Target, a bacterial plasmid stabilization system protein: MRALKWTSKALSDLARLFEFLAPVNRSAAARTVQSLTRAPETLLANPRIGEQLEEFQPRDVRRLLVGPYEMRYEIQGMTLYILRVWHVREDR

Starting nanobody, numbered sequentially along the chain: EVQLVESGGGVVQPGGSLRLSCAASGFTFSDNVMYWYRQAAGIERELIASIFGEVITDYVDSVKGRFTISRDNSENTMYLQMNSLRAEDTGLYYCAAASEGSGYVLFGIDADYWGQGTLVTVSS

The predicted pose of the binder on its target:
Amino acid sequence: MRALKWTSKALSDLARLFEFLAPVNRSAAARTVQSLTRAPETLLANPRIGEQLEEFQPRDVRRLLVGPYEMRYEIQGMTLYILRVWHVREDR
Amino acid sequence: EVQLVESGGGVVQPGGSLRLSCAASGFTFSDNVMYWYRQAAGIERELIASIFGEVITDYVDSVKGRFTISRDNSENTMYLQMNSLRAEDTGLYYCAAASEGSGYVLFGIDADYWGQGTLVTVSS
């Protein structure tokens, strides 16, 4: 029913996170990135569990914390867009 | 113009292996989600694997552990390694790619570009 879509910036963020993590441990980096691709599936049932970011109103933009990572997403009707993915200590 | 050309199909016995290739041109290969689909006679196409980058992959349950999707960005080529083939794997295999349009679906249908298909026949 609800759709989950990734922006090109969000996919690029995942690729950047992999490239940052892979030199330390490539297998762990792959597992981390793969888990981040699945993490927003919980939003399909409960799209409003993330903290709303009021500076984006009237757009319904929220953040979801996944371990040390933040996922920024937007609700547009029946579609959820993953906008960005960061480590929580990254400068933005 | 976007072109996707599959190759590597053929006839193989059950338990055998095949490696499919998809040569891509006309778009930025490394920036797109790419897919393998298959279609058995009289059935709608089904998504069987997807890939973004090197490690962001997914598979339908029926092929997990047997099929491996991969890509070589320097050759603009995506691959599907198919092992432990079964009769039900028989069908026409298509590579496909998404456009950036209204966002990407990593684990579902979102393909805008299609190849012509390559036939895989698994027969005893």
């Amino acid at each position: 029913m609800r759709a989950l879509k990734w922006t090109s910036k969000a996919l690029s963020d995942l690729a950047r996170l992999f490239e940052f993590l892979a030199p330390v441990n490539r297998s762990a980096a792959a597992r981390t990135v793969q888990s981040l691709t699945r993490a927003p599936e919980t939003l399909l049932a409960n799209p409003r569990i993330g903290e709303q970011l009021e500076e984006f109103q009237p757009r319904d933009v929220r953040r979801l914390l996944v371990g040390p990572y933040e996922m920024r997403y937007e609700i547009q009707g029946m579609t959820l867009y993953i906008l960005r993915v960061w480590h929580v200590r990254e400068d933005r | 113009e976007v072109q996707l050309v599959e190759s590597g199909g053929g006839v193989v016995q059950p338990g055998g292996s095949l490696r499919l290739s998809c040569a891509a041109s006309g778009f930025t290969f490394s920036d797109n989600v790419m897919y393998w689909y298959r279609q058995a006679a009289g059935i709608e196409r089904e998504l069987i694997a997807s890939i973004f980058g090197e490690v962001i992959t997914d598979y339908v349950d029926s092929v997990k552990g047997r099929f491996t999707i991969s890509r070589d960005n320097s050759e603009n080529t995506m691959y599907l390694q198919m092992n432990s083939l079964r009769a039900e794997d028989t069908g026409l295999y298509y590579c496909a790619a998404a456009s950036e349009g209204s966002g990407y679906v990593l684990f579902g249908i979102d393909a805008d570009y299609w190849g012509q298909g390559t036939l895989v026949t698994v027969s005893s």

All structures and outcomes below were computed by structure prediction, and none was measured.

## Step 1: E54A/V55G

Predicted affinity fell sharply with E54A/V55G, and the starting design remained the current lead. In the binder's CDR2, Val55 had rested against target Phe18, while Glu54 only grazed target Arg26. The variant could not be placed reliably. Losing the hydrophobic valine is a plausible cause, although the substitutions were not separated.

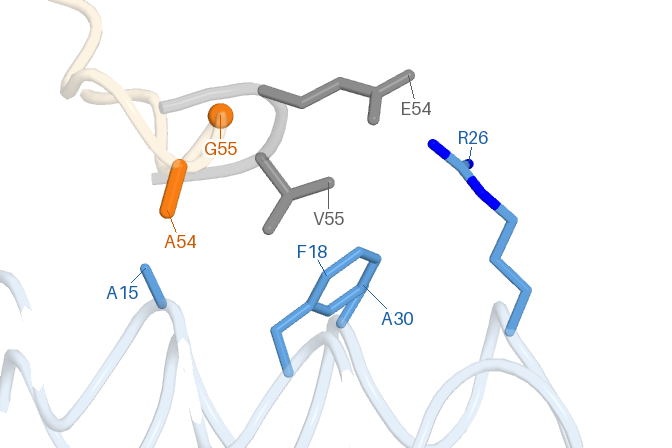
E54A/V55G overlaid on the earlier pose, with old side chains gray, new ones orange and target Ala15, Phe18, Arg26 and Ala30 blue. Each close-up shows one of several predicted models, with close polar atoms joined by dashes; only those that persist from model to model count as bonds in the text.

## Step 2: I56L

I56L was predicted to be neutral and was not kept. Leucine at this CDR2 position met target Leu14 and Val33 just as isoleucine had, suggesting that either aliphatic isomer suited the patch in this pose.

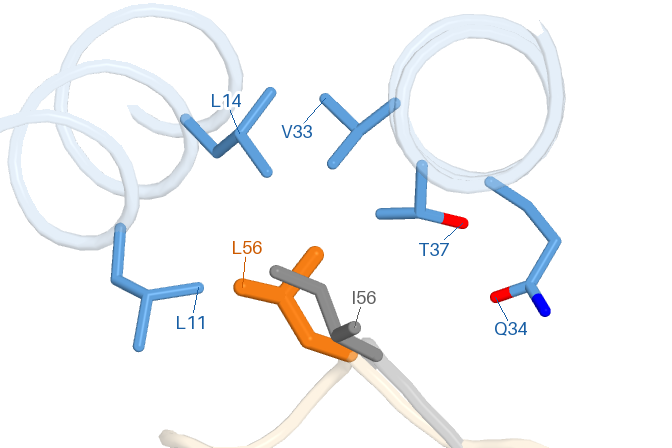
I56L beside target Leu11, Leu14, Val33, Gln34 and Thr37.

## Step 3: V55L/D58G

V55L/D58G outperformed the starting design in silico and became the current lead. Binder Leu55 kept the contact with target Phe18 and also reached Glu19, whereas Gly58 gave up the aspartate's salt bridge to target Arg38. Binder Ile56 shifted from target Val33 to Ala15, binder Thr57 lost its backbone hydrogen bond to target Gln34, and Ser102 in CDR3 met target Tyr81. A better-seated CDR2 may have outweighed the lost polar bonds, but neither substitution can be credited alone.

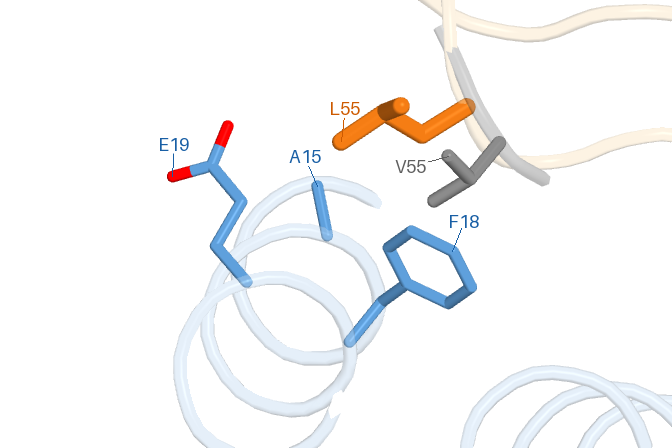
V55L near target Ala15, Phe18 and Glu19, with the old binder overlaid on the new pose.

## Step 4: V105L

V105L was predicted to be strongly deleterious and was dropped. Val105 in CDR3 had lain against target Lys5, and the leucine variant had no dependable binding mode. Because β-branched residues favor an extended backbone, valine may have helped hold this part of the loop along the target strand.

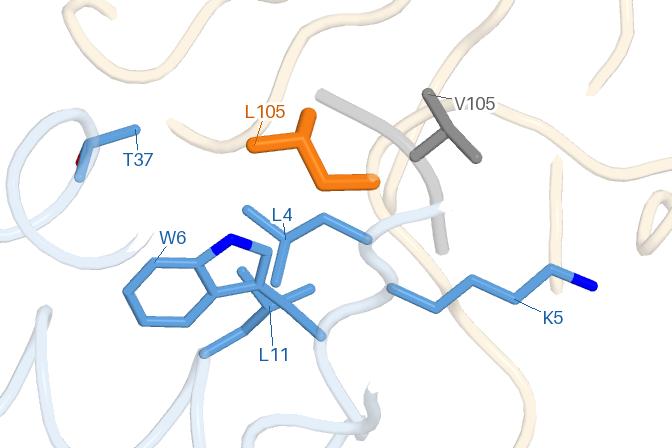
V105L with target Leu4, Lys5, Trp6, Leu11 and Thr37.

## Step 5: G103D/Y104D

With G103D/Y104D, predicted affinity was far lower, and the lead stood. In CDR3, Tyr104 had formed a backbone-to-backbone hydrogen bond with target Trp6 and covered target Ser8 and Leu11; binder Gly103 had only brushed target Lys5 and Trp6. No convincing complex emerged. Adjacent carboxylates are costly to desolvate and probably suited this partly hydrophobic surface poorly.

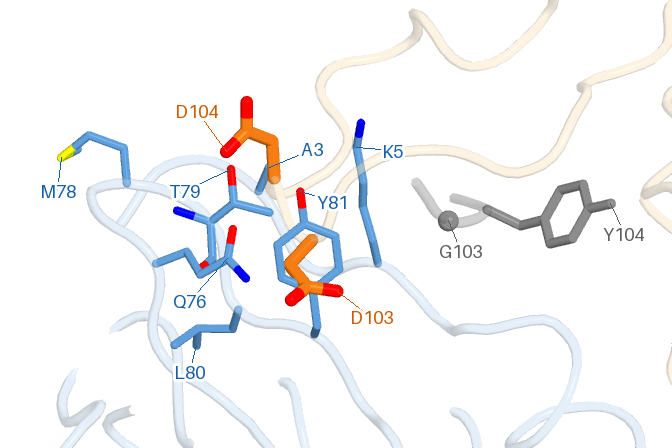
G103D/Y104D overlaid on the earlier pose, with target residues including Ala3, Lys5, Met78 and Tyr81.

## Step 6: L55G

L55G underperformed the current lead by a wide margin in silico and was discarded. Binder Leu55 had leaned on target Phe18 and Glu19, and without it the placement became uncertain. Glycine removes nonpolar surface and loosens the backbone, either of which could explain this result and contribute to that of step 1.

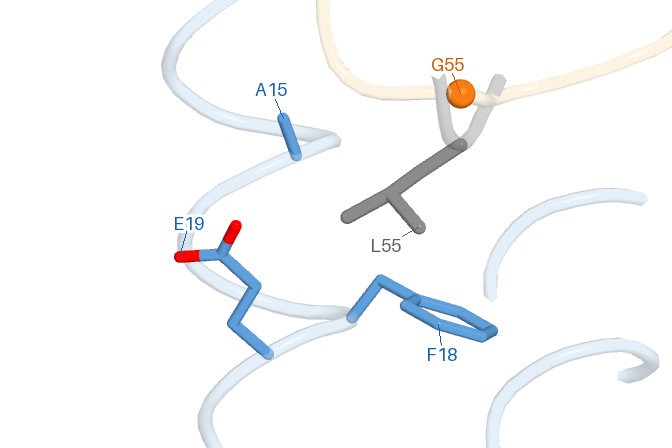
L55G overlaid on the earlier pose beside target Ala15, Phe18 and Glu19.

## Step 7: Y104T

Predicted affinity fell steeply with Y104T, which was not retained. Threonine could in principle keep the binder's backbone hydrogen bond to target Trp6, yet the variant found no well-defined pose. The tyrosine ring's coverage of target Ser8 and Leu11 therefore appeared important.

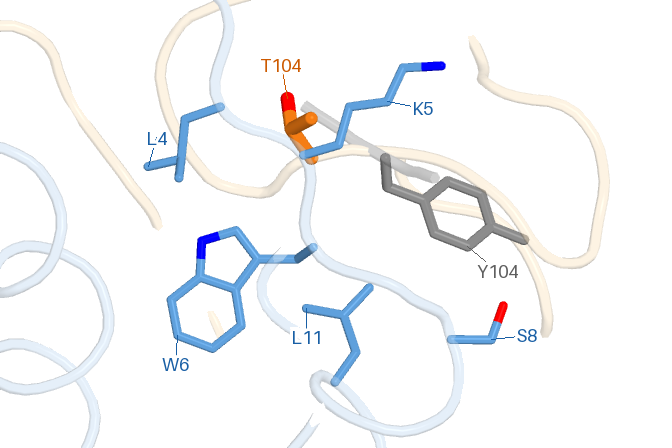
Y104T near target Lys5, Trp6, Ser8 and Leu11.

## Step 8: I56T/S102H

I56T/S102H was predicted to be highly deleterious, leaving the lead unchanged. Binder Ile56 had contacted target Leu14 and Ala15, and binder Ser102 had touched target Tyr81. The variant's position was unresolved. A hydroxyl on the hydrophobic patch, a bulkier ring beside the target tyrosine, or both could have been responsible.

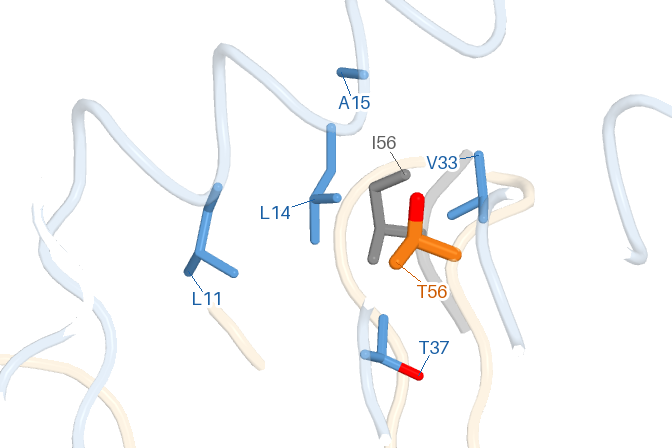
I56T among target Leu11, Leu14, Ala15, Val33 and Thr37.

## Step 9: I56L

I56L, now made on the V55L/D58G background, gave much lower predicted affinity and was rejected. Binder Ile56 had by then settled against target Leu14 and Ala15, and leucine yielded no reliable complex. The contrast with step 2 suggests that the rearranged CDR2 was more sensitive to side-chain shape.

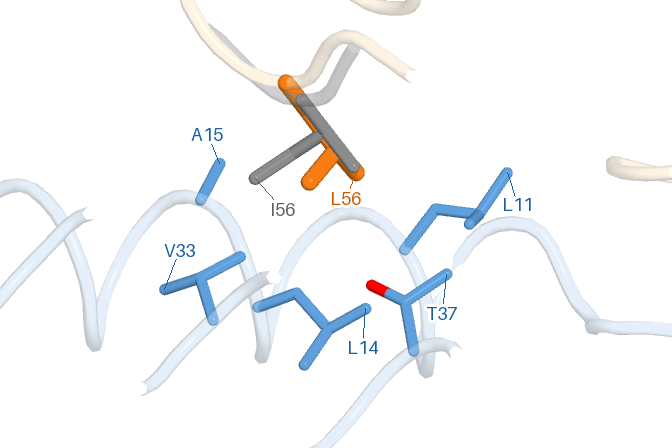
I56L with target Leu11, Leu14, Ala15, Val33 and Thr37.

## Step 10: V105R

V105R greatly underperformed in silico and was set aside. Binder Val105 had lain alongside target Lys5, and the variant could not be positioned with confidence. Repulsion between arginine and lysine may have contributed, but uncharged leucine had also fared poorly, pointing to a need for valine's compact shape.

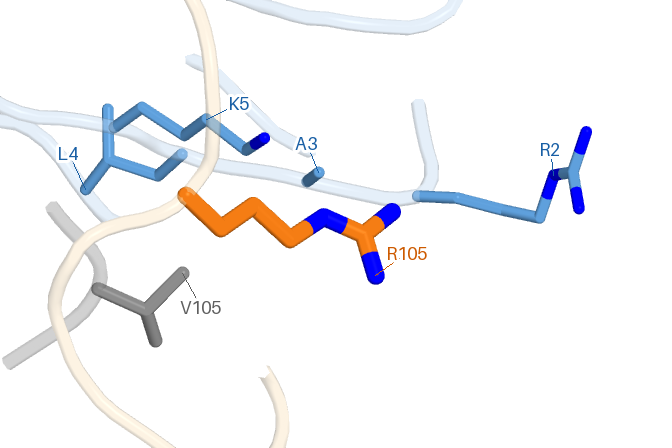
V105R overlaid on the earlier pose near target Arg2, Ala3, Leu4 and Lys5.

## Step 11: F52D/F107Q

Predicted affinity was far lower for F52D/F107Q, and neither substitution was kept. Phe52 in CDR2 had covered target Leu11, and Phe107 in CDR3 had lain across target Thr37 and Arg38. No clear binding mode remained. The polar replacements presumably removed useful aromatic packing, though their separate costs are unknown.

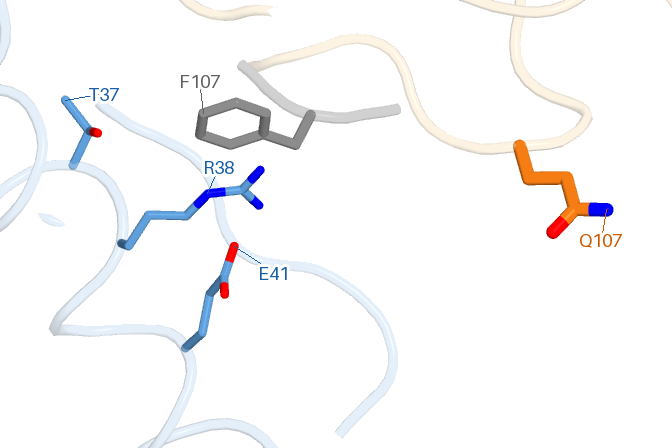
F107Q overlaid on the earlier pose beside target Thr37, Arg38 and Glu41.

## Step 12: L106Y

L106Y was predicted to be severely deleterious and was not carried forward. Leu106 in CDR3 had nestled among target Trp6, Leu11 and Thr37, where a strand meets the helices. Tyrosine left the pose in doubt, possibly because its rigid ring was too large for that space.

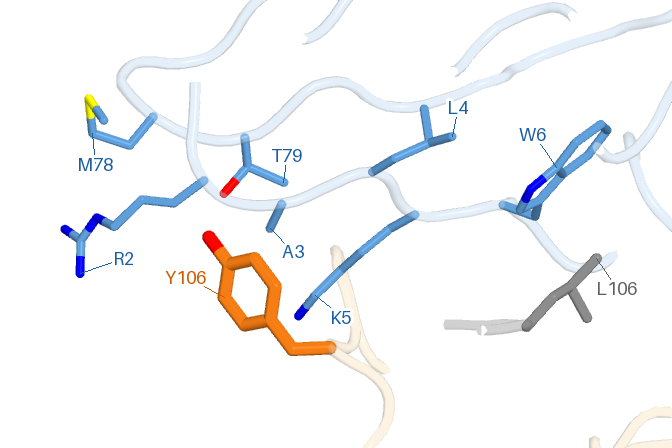
L106Y overlaid on the earlier pose, with target residues including Leu4, Lys5, Trp6 and Met78.

## Step 13: F52Y/Y104D

Predicted affinity fell heavily with F52Y/Y104D, so the current lead stayed. Binder Phe52 and Tyr104 had both contacted target Leu11, and the variant lacked a trustworthy pose. Given steps 5 and 7, losing the ring at position 104 was the likelier cause.

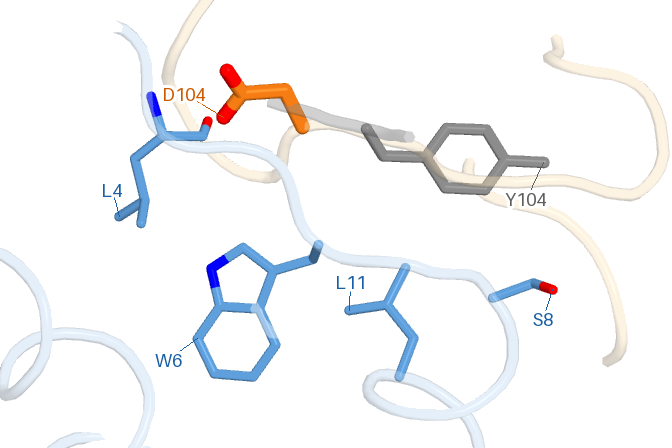
Y104D near target Leu4, Trp6, Ser8 and Leu11.

## Step 14: F52Y

With F52Y alone, predicted affinity rose, and the variant became the current lead. Binder Tyr52 preserved the ring contact with target Leu11 and added a hydrogen bond to target Ser12, which may account for the gain. This result also identified Y104D as the damaging substitution in step 13.

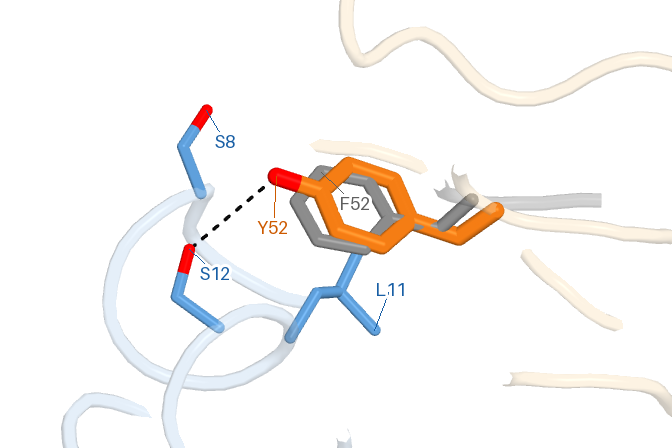
F52Y beside target Ser8, Leu11 and Ser12.

## Step 15: Y59Q

Y59Q was predicted to be beneficial and joined the lead. This CDR2 position made a backbone hydrogen bond to target Arg38 both before and after, so its own contacts did not explain the gain. Binder Leu55, however, left target Glu19 and gained Leu14, Ala15 and Val33, while binder Ile56 withdrew from target Leu14 and Ala15. The benefit may have come indirectly, through fuller burial of the binder's leucine.

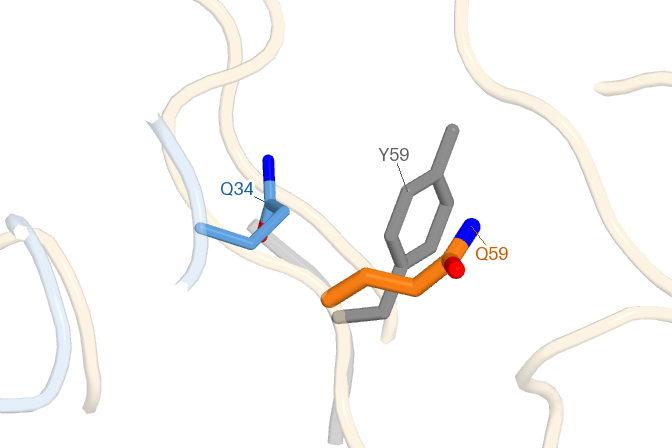
Y59Q with target Gln34.

## Step 16: L55V

L55V underperformed the current lead substantially in silico and was dropped. Valine still touched target Ala15, Phe18 and Val33 but no longer reached Leu14. Binder Tyr52 gained target Ala15, but binder Ser102 lost target Tyr81, and binder Glu54 came close to the like-charged target Glu19. Poorer filling of the patch and charge repulsion could both have contributed.

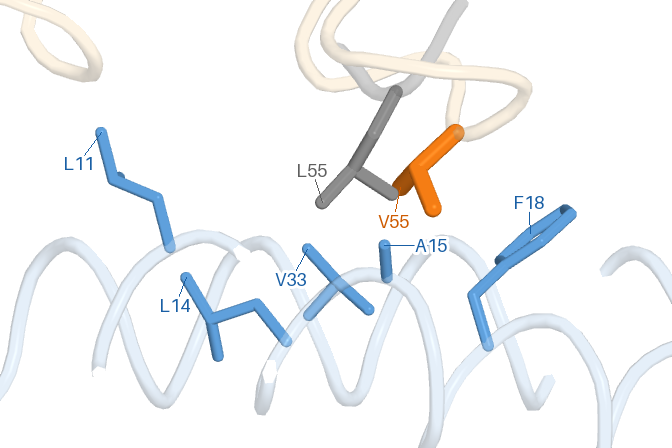
L55V among target Leu11, Leu14, Ala15, Phe18 and Val33.

## Step 17: G103Y

Predicted affinity was essentially unchanged by G103Y, which was not adopted. Where Gly103 in CDR3 had only skimmed target Lys5 and Trp6, tyrosine lay against target Lys5, Thr7 and Tyr81. Binder Ser102 lost its own contact with target Tyr81, perhaps offsetting the new packing.

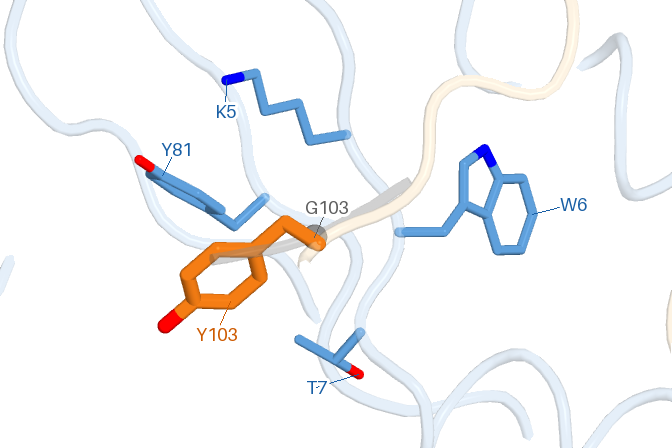
G103Y near target Lys5, Trp6, Thr7 and Tyr81.

## Step 18: Y52F

The reversion Y52F was predicted to be neutral, and the binder kept Tyr52. Both rings rested on target Leu11. The hydrogen bond to target Ser12 was already absent from the current lead, which may explain why removing the hydroxyl mattered little.

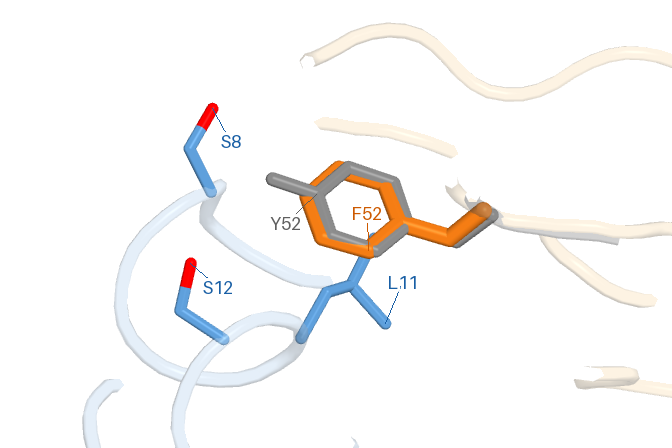
Y52F beside target Ser8, Leu11 and Ser12.

## Final design and target preferences

The best design came from step 15, carried F52Y/V55L/D58G/Y59Q and far outperformed the starting nanobody in silico, with a confidently modelled interface.

Final sequence: EVQLVESGGGVVQPGGSLRLSCAASGFTFSDNVMYWYRQAAGIERELIASIYGELITGQVDSVKGRFTISRDNSENTMYLQMNSLRAEDTGLYYCAAASEGSGYVLFGIDADYWGQGTLVTVSS

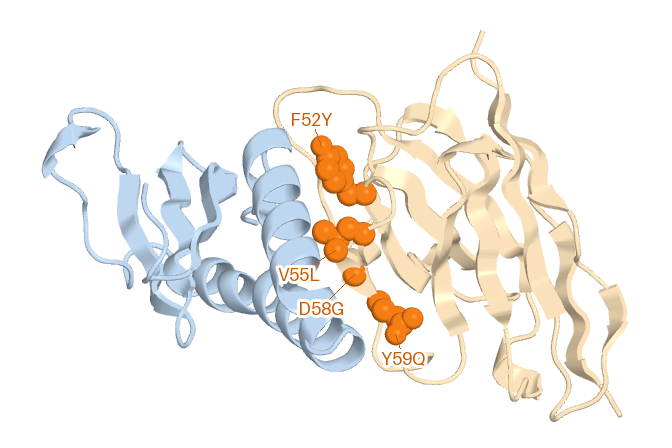
The final complex, with the target pale blue, the binder pale orange and the side chains changed by F52Y/V55L/D58G/Y59Q as orange spheres.

The predictions favor closely fitted hydrophobic side chains supported by backbone hydrogen bonds. In CDR2, they favor leucine at 55, long enough to span target Leu14, Ala15, Phe18 and Val33, and tyrosine or phenylalanine at 52 over target Leu11. Binder Thr57 and Gln59 supply backbone hydrogen bonds to target Thr37 and Arg38, with glutamine preferred to tyrosine at 59. The salt bridge from binder position 58 was dispensable, at least alongside V55L.

In CDR3, they favor tyrosine at 104 against target Trp6 and Leu11, compact valine at 105 beside target Lys5, and leucine at 106 among target Trp6, Leu11 and Thr37. Binder Phe107 covers target Thr37 and Arg38, though it was never varied alone.

The modelled results argue against shortening binder position 55, putting small polar or acidic residues at 104, and enlarging 105 or 106. Extra bulk at 103 was tolerated without benefit. Even a conservative exchange such as I56L needs reassessing once its neighbors have changed.